# An antibody Fv against a bacterial helix-turn-helix protein

The starting design is an antibody Fv that sits across several helices and connecting loops of its target, a bacterial helix-turn-helix protein.

Target sequence: MTIPAHRIAFGERLRTLRRELGWSSQEAFAHHVGLDRTYISGLERGSRNPTLDVIVKLAHGLDVKPAELLSTIY

Starting design: VH: EVQLQESGPGLVKPSETLSLTCTVSGFSVSYRSVSWVRQPPGKGLEWLGVMAAMGNEKYNSVFKSRLTISKDNSKNQVSLKLSSVTAADTAVYYCARLSSRDPDTTYWGQGTLVTVSS VL: DIVLTQSPDSLAVSLGERATINCRASESFEDPRYLSPHWFQQKPGQPPKLLIYRTSNRASGIPDRFSGSGSRTDFTLTISSLQAEDVAVYYCHQLYAMISTFGGGTKVEIK

In silico complex, binder last:
Amino acid sequence: MTIPAHRIAFGERLRTLRRELGWSSQEAFAHHVGLDRTYISGLERGSRNPTLDVIVKLAHGLDVKPAELLSTIY
Amino acid sequence: EVQLQESGPGLVKPSETLSLTCTVSGFSVSYRSVSWVRQPPGKGLEWLGVMAAMGNEKYNSVFKSRLTISKDNSKNQVSLKLSSVTAADTAVYYCARLSSRDPDTTYWGQGTLVTVSS
Amino acid sequence: DIVLTQSPDSLAVSLGERATINCRASESFEDPRYLSPHWFQQKPGQPPKLLIYRTSNRASGIPDRFSGSGSRTDFTLTISSLQAEDVAVYYCHQLYAMISTFGGGTKVEIK
Repeated sequence: MTIPAHRIAFGERLRTLRRELGWSSQEAFAHHVGLDRTYISGLERGSRNPTLDVIVKLAHGLDVKPAELLSTIY
Repeated sequence: EVQLQESGPGLVKPSETLSLTCTVSGFSVSYRSVSWVRQPPGKGLEWLGVMAAMGNEKYNSVFKSRLTISKDNSKNQVSLKLSSVTAADTAVYYCARLSSRDPDTTYWGQGTLVTVSS
Repeated sequence: DIVLTQSPDSLAVSLGERATINCRASESFEDPRYLSPHWFQQKPGQPPKLLIYRTSNRASGIPDRFSGSGSRTDFTLTISSLQAEDVAVYYCHQLYAMISTFGGGTKVEIK
């Protein structure tokens, strides 16, 4: 089963932003945003399709605009 | 135009609680974090803590036992309470939005001097 | 917890000469590749002003004589030709998972 390219792009972007903003651990970031670590891991691998509300929650946790998380999707 | 403005009493007695409010315009505290930073006269900047957009706080561990940061989304305000103050807590207090990515996301209030004195 | 250590504490430089300020991050952090401090200038009676963000990027309106460099744990702010208006205290700053850390500051004066 092939993971869609846009989910891979979103996941890589999320991982990059999380690490650049000082969240070196998926566990610490998951706790900060109130999500499970396994869900964050699934998002970063592209195995999960986030809702708009989840995208907004992640962006608020990173202190960025939601558009930053979508910037690598065409 | 982004503005952050500190307000509160300029004089606080020892052992009492220092209480300040940051009133924000130009962005919503529902979307972005606001930090409190202080500067004792002639000394460096000390970060006190942050109120995150999601409503969870983080504190400098040195101050955590005495410090409470809260917000009111409807008034677009972030508040600071520091209990059991001493002369060492005399400082200019700033609220600030501190940048993690680019310069158009960094803003400081003008600061307010709080003096702890009998 | 990241600790930022600035050196020197104060610096006296003749007009037109180079001023160099150092900021060293503590080695207790997990991944120094993502450390990328900001630099602020503060003049008496004013709030801090952003000069340099993410190690080496000049903020809007900041003159070319200000530059930043460094990587991992060691970072530098350079003023290539000091002007009278550059007399101020300079702070390095790192944001790390919503925690801010400031260096102790470096006071720059004219010799």

Numbering is sequential along each chain. Binder residues are labelled heavy-chain or light-chain, and unlabelled residues belong to the target.

Heavy-chain M54 lies against V33, K57 and H60, heavy-chain S33 hydrogen-bonds to D63, and heavy-chain R101 forms a salt bridge with E20. The light chain covers the stretch from R19 to W23. All structures and outcomes here are computed estimates, not measurements.

## The W23 and D63 loops and their neighbouring helices

Round 1 makes heavy-chain A52L + heavy-chain M54D + light-chain A97R. The first alanine grazes H32, the methionine covers V33, K57 and H60, and the second alanine touches W23 and shares a backbone hydrogen bond with L21. These swaps are expected to lower affinity for the target, so the start remains the running best. The leucine still only grazes H32, the aspartate finds no steady partner, and the arginine keeps W23 but bonds to the G22 backbone instead. Lost hydrophobic packing is a plausible cost, though the swaps are not separated.

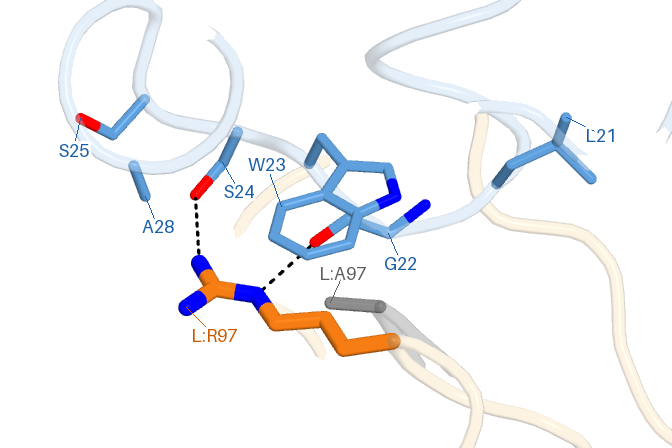
Light-chain A97R near target L21, G22 and W23, with the old side chain gray, the new one orange and target residues blue. The close-ups each come from a single predicted structure, whose polar contacts are dashed; some don't hold up in repeat predictions, and the text doesn't count them.

Round 2 tries light-chain A97W alone, at the same alanine beside L21 and W23. Were the binder to take it on, the predicted result would be a large loss of binding. The variant cannot be placed reliably on the target. An indole may be too bulky where the two backbones approach so closely.

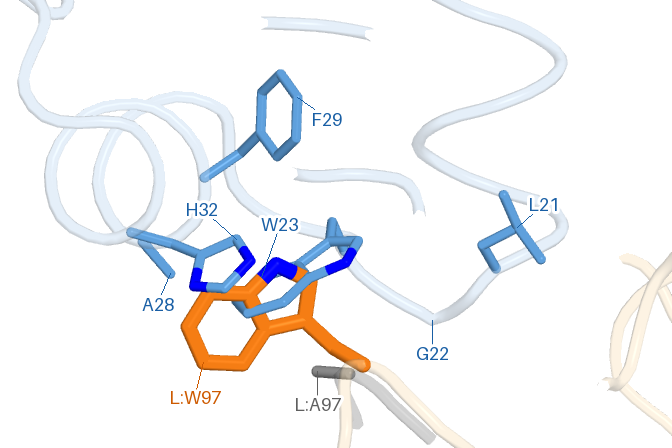
Light-chain A97W, laid onto the earlier design's pose, near target L21, G22 and W23.

Round 3 makes heavy-chain R32K, where arginine rests on D63 and V64 and bonds to the D63 backbone. With lysine in place, predicted binding stays about level, and the swap is not kept. Lysine only brushes D63, suggesting that the arginine's contacts are dispensable.

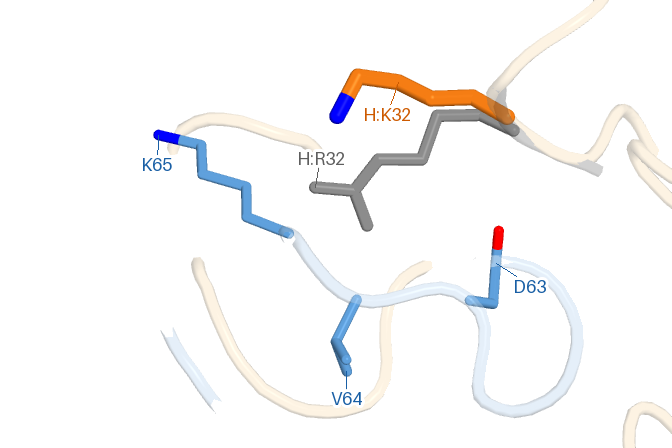
Heavy-chain R32K near target D63, V64 and K65.

Round 4 makes heavy-chain K58Y, replacing a lysine that leans on W23. The swap is expected to raise affinity, and it joins the running best. Tyrosine keeps W23 and adds both packing and a hydrogen bond with H32. Its ring probably suits these aromatic neighbours better than a flexible, charged chain does.

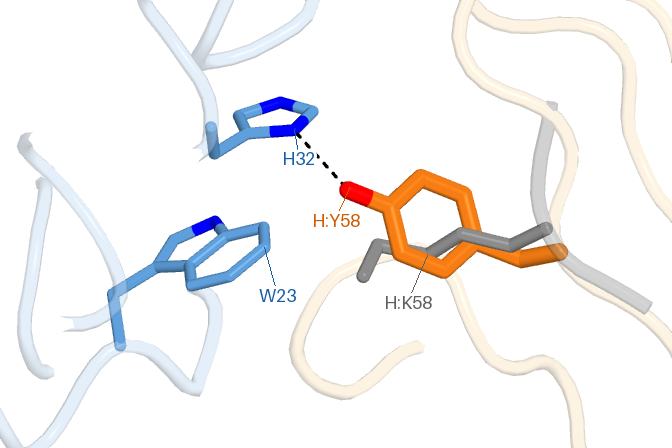
Heavy-chain K58Y near target W23 and H32.

## Along the helix from R13 to L21

Round 5 combines heavy-chain M54L + heavy-chain R101Y + light-chain L35I. The methionine covers the V33 patch, and the light-chain leucine has no steady contact. The arginine touches L17, L21 and V64 and pairs with E20 and E68, but lies near the positive R13. Taking on these swaps would improve modelled binding, and all are carried forward.

Heavy-chain L54 keeps the patch and adds G61, while heavy-chain A53 now meets H60. The tyrosine hydrogen-bonds to R13 and lies against L17, L21, V64 and E68, and the isoleucine stays clear of the target. A snugger hydrophobic fit or reduced charge repulsion could explain the gain.

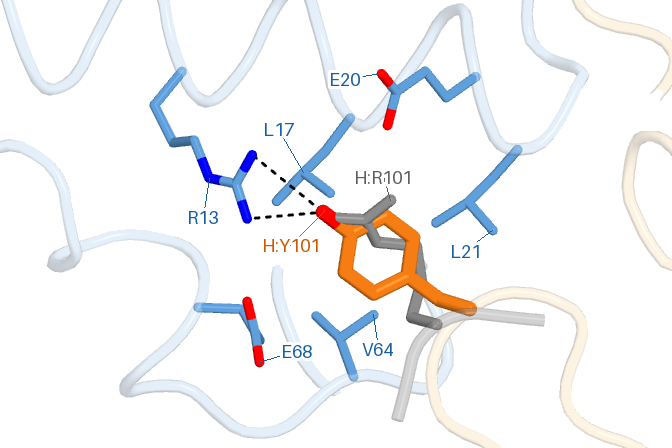
Heavy-chain R101Y near target R13, L17, E20, L21, V64 and E68.

Round 6 makes heavy-chain V29L + light-chain R33E. The valine has no steady target contact, and the arginine sits near the like-charged R19. With both swaps in place, predicted binding falls sharply. Neither new residue engages the target, while heavy-chain R32 loses its packing with D63 and V64, and heavy-chain A53 leaves H60. Contacts at the swapped sites do not explain this, though the larger leucine may displace its loop.

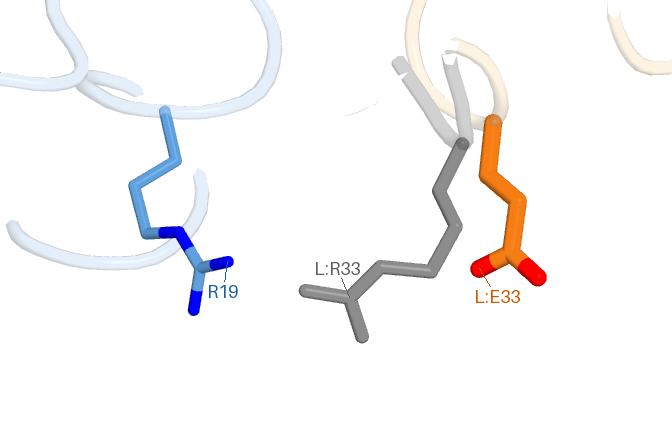
Light-chain R33E near target R19.

Round 7 tries the reversal heavy-chain Y101R, removing the tyrosine that bonds to R13. It is expected to leave affinity essentially intact, and tyrosine stays. Arginine regains salt bridges with E20 and E68, perhaps offsetting repulsion from R13. The gain in round 5 therefore probably comes from the other swaps, of which only heavy-chain M54L touches the target.

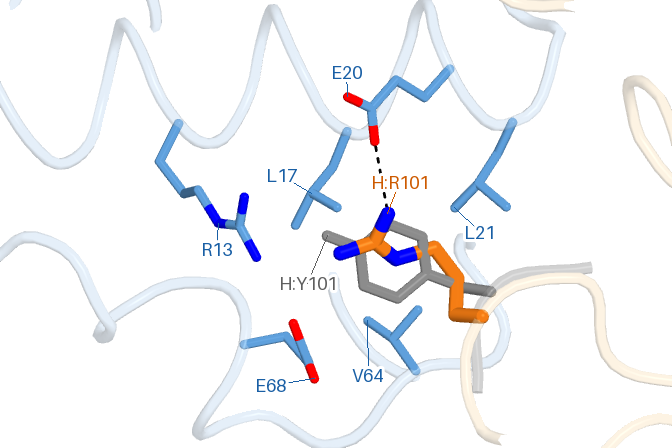
Heavy-chain Y101R near target R13, E20 and E68.

## The G22 turn and the H60 patch

Round 8 makes light-chain Y96V, where tyrosine rests on G22. Were the binder to adopt it, computed binding would hardly change, and it is not kept. Valine still meets G22. Light-chain I35 gains contact with E20 and L21, while light-chain E30 loses a hydrogen bond to S24, so these changes may balance.

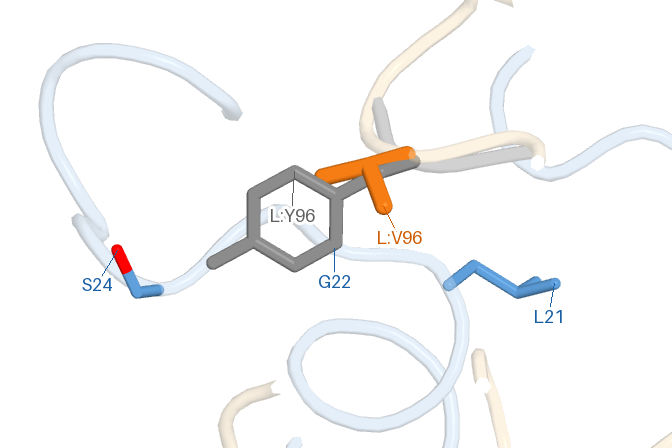
Light-chain Y96V near target L21, G22 and S24.

Round 9 combines heavy-chain Y31S + heavy-chain S100T + light-chain E30D. The old residues respectively lie against H60, graze L21 and bond to S24. With these swaps, predicted binding holds about level, and the running best stands. Serine keeps H60, threonine grazes L21, and the shorter aspartate scarcely reaches S24. Neither the aromatic ring nor the S24 bond appears essential.

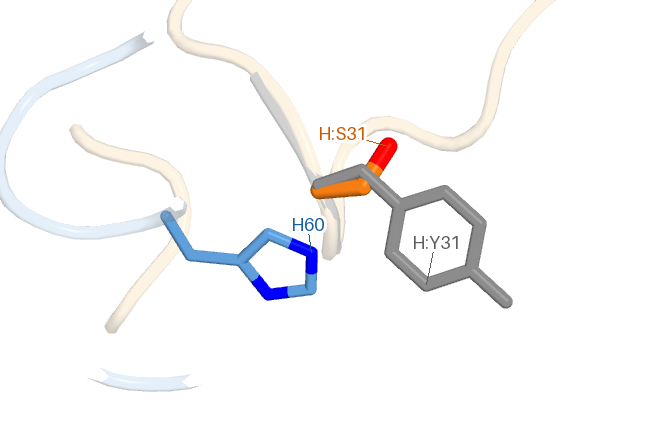
Heavy-chain Y31S near target H60.

Round 10 returns to the tyrosine on G22 with light-chain Y96N. The swap is expected to leave affinity much as it is, and is set aside. Asparagine also meets G22, so this contact seems to accept aromatic, branched and polar side chains alike.

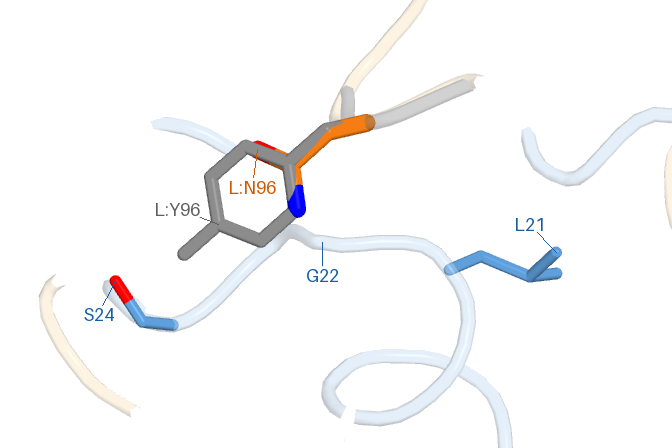
Light-chain Y96N near target L21, G22 and S24.

Round 11 makes heavy-chain Y31L + heavy-chain L54Y + heavy-chain Y101I. The first tyrosine touches H60, the leucine covers V33, K57, H60 and G61, and the second tyrosine bonds to R13. Adopting these swaps would bring a large predicted loss of binding. Heavy-chain L31 keeps H60, but heavy-chain Y54 loses V33 and G61, and heavy-chain I101 retains only L21 and V64. A ring may fit the V33 patch poorly, although the blame cannot be assigned. New salt bridges to D63 and K65 elsewhere apparently fail to compensate.

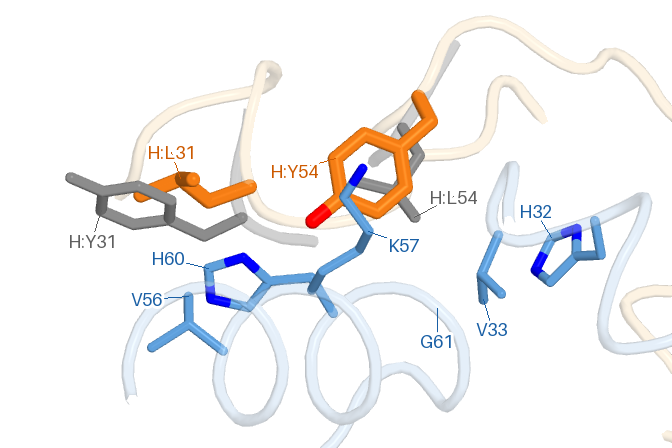
Heavy-chain L54Y and heavy-chain Y31L near target V33, K57, H60 and G61.

Round 12 makes light-chain P37A + light-chain Y96R. The proline has no steady target contact, and the tyrosine rests on G22. With this pair in place, predicted binding rises, giving a new running best. Arginine keeps G22 and hydrogen-bonds to the backbones of R19 and E20. Exposed carbonyls at the end of this helix plausibly welcome a positive side chain. The alanine stays off the target but could help by changing the loop's shape.

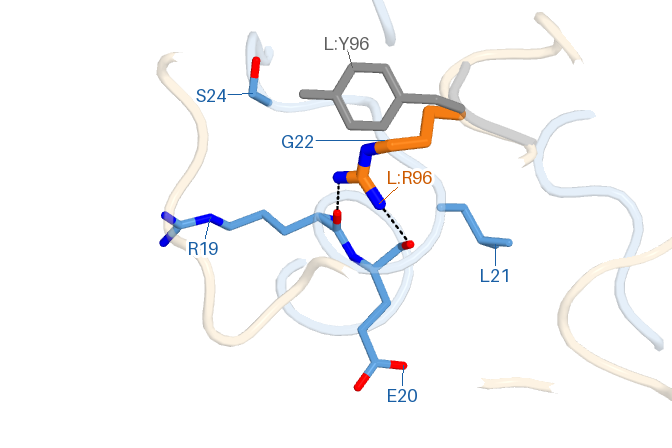
Light-chain Y96R near target R19, E20 and G22.

## The W23 and H32 surface and the adjoining helix end

Round 13 combines heavy-chain Y58S + light-chain D31W + light-chain M98L. The tyrosine and methionine both lie against W23 and H32, and the aspartate grazes R19. These swaps are expected to lower affinity greatly. Serine and tryptophan make no steady contact, and leucine meets D63 instead. Uncovering W23 and H32 is the likely cost, though no single swap is isolated.

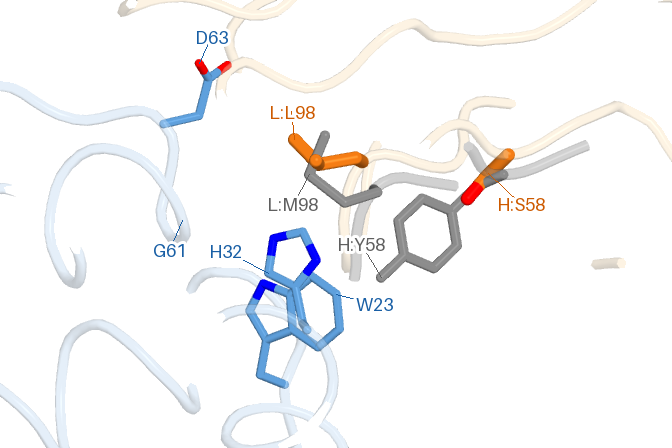
Light-chain M98L and heavy-chain Y58S near target W23, H32 and D63.

Round 14 tries light-chain R96K, replacing the arginine bonded to the R19 and E20 backbones. Were the binder to take on lysine, modelled binding would be about the same, so arginine stays. Lysine keeps G22 without those bonds. The gain in round 12 may thus owe more to positive charge, or to light-chain P37A, than to the bonds themselves.

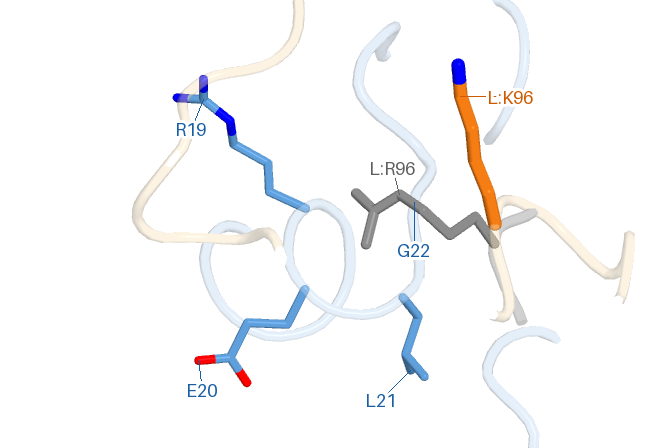
Light-chain R96K near target R19, E20 and G22.

Round 15 makes heavy-chain A53K + light-chain R96Q, changing the alanine on H60 and the arginine at the helix end. With both in place, computed binding falls steeply. Lysine leaves H60 and only skims H32 and V33, while heavy-chain R32 loses contacts with D63 and V64. Glutamine keeps G22 and the E20 backbone bond. The long lysine may disturb the heavy chain's fit, and losing the arginine's charge may also matter.

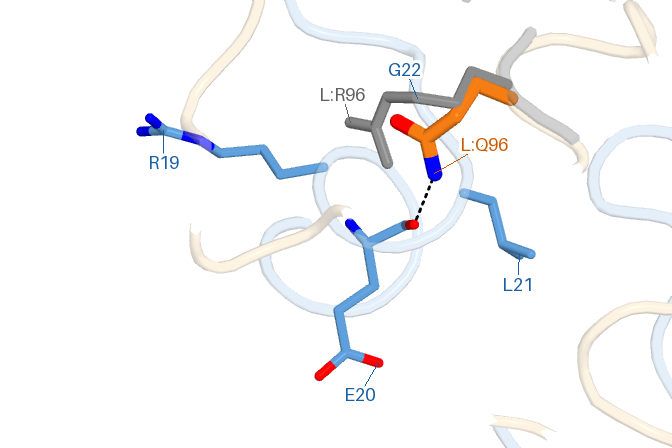
Light-chain R96Q near target R19, E20 and G22.

Round 16 makes heavy-chain Y101R + light-chain Y34F. The first tyrosine bonds to R13, and the second lies along T16, R19 and E20. The pair is expected to leave affinity roughly intact and is not kept. Arginine pairs with E20, and phenylalanine preserves the light-chain packing, suggesting that the ring matters more there than the hydroxyl.

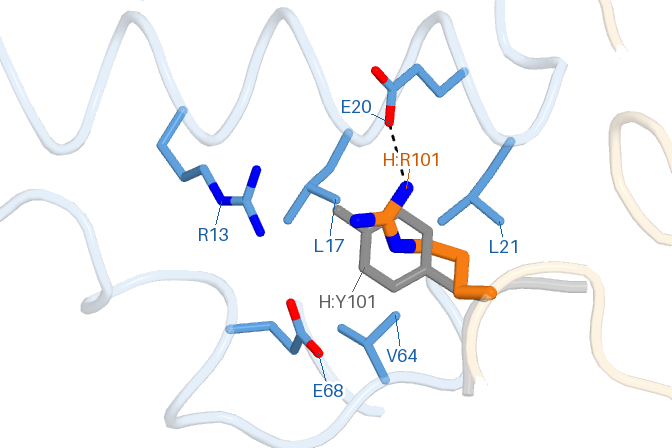
Heavy-chain Y101R near target R13, L17, E20 and L21.

Round 17 makes light-chain R96K + light-chain M98R. The old arginine bonds to the helix end, and the methionine touches W23 and H32. Taking on both swaps would mean a predicted loss of binding. Lysine keeps only G22, and the new arginine abandons W23 and H32 for a salt bridge with D63. Since the lysine swap alone is neutral, light-chain M98R is the likely cause, trading useful packing for a less valuable charge pair.

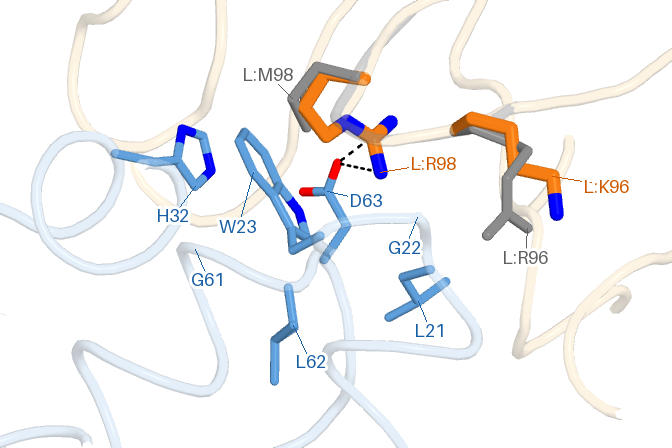
Light-chain M98R and light-chain R96K near target G22, W23, H32 and D63.

Round 18 makes heavy-chain N56S, where asparagine hydrogen-bonds to the backbone and side chain of H32. With serine in place, predicted binding stays about level, and asparagine is retained. Serine only brushes H32, so those bonds seem to add little, perhaps because water can replace them.

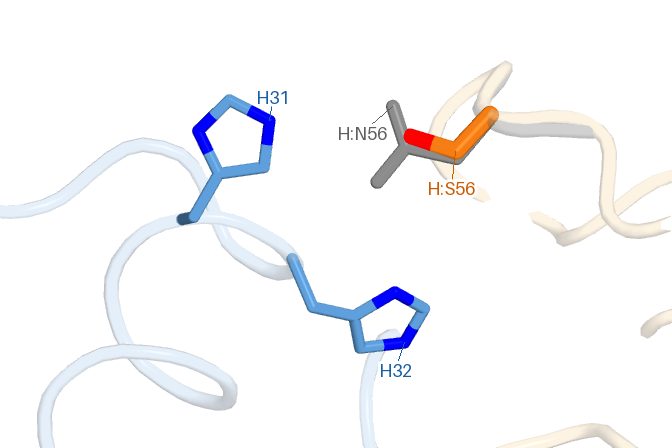
Heavy-chain N56S near target H31 and H32.

## The whole interface

The overall best is the design from round 12, carrying heavy-chain M54L + K58Y + R101Y and light-chain L35I + P37A + Y96R. It is predicted to bind far better than the start, and its interface is modelled with confidence.

Final design: VH: EVQLQESGPGLVKPSETLSLTCTVSGFSVSYRSVSWVRQPPGKGLEWLGVMAALGNEYYNSVFKSRLTISKDNSKNQVSLKLSSVTAADTAVYYCARLSSYDPDTTYWGQGTLVTVSS VL: DIVLTQSPDSLAVSLGERATINCRASESFEDPRYISAHWFQQKPGQPPKLLIYRTSNRASGIPDRFSGSGSRTDFTLTISSLQAEDVAVYYCHQLRAMISTFGGGTKVEIK

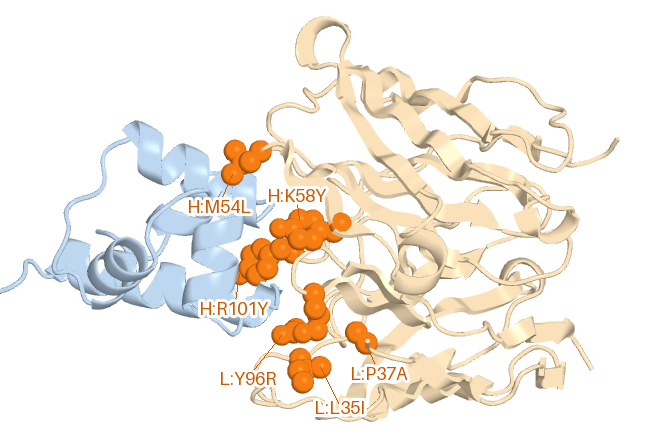
The whole final complex, with the target pale blue, the binder pale orange and side chains that differ from the start as orange spheres.

The predictions favor covering two patches with uncharged side chains. At W23 and H32, they favor tyrosine at heavy-chain 58, the clearest individual gain, alongside methionine at light-chain 98. Around V33, K57, H60 and G61, they favor leucine at heavy-chain 54 beside a small alanine at heavy-chain 53, although that evidence comes from combined swaps.

At the helix end near R19 and E20, they favor arginine or lysine at light-chain 96, tested only with alanine at light-chain 37, and a small residue at light-chain 97. Heavy-chain 101 accepts tyrosine or arginine, and heavy-chain 32 and 56 tolerate conservative swaps.

The predictions argue against bulk at light-chain 97 and against giving up packing on either patch to introduce a charge. They also call for care with swaps that look harmless, since loop residues with little direct contact may position those that carry the interface.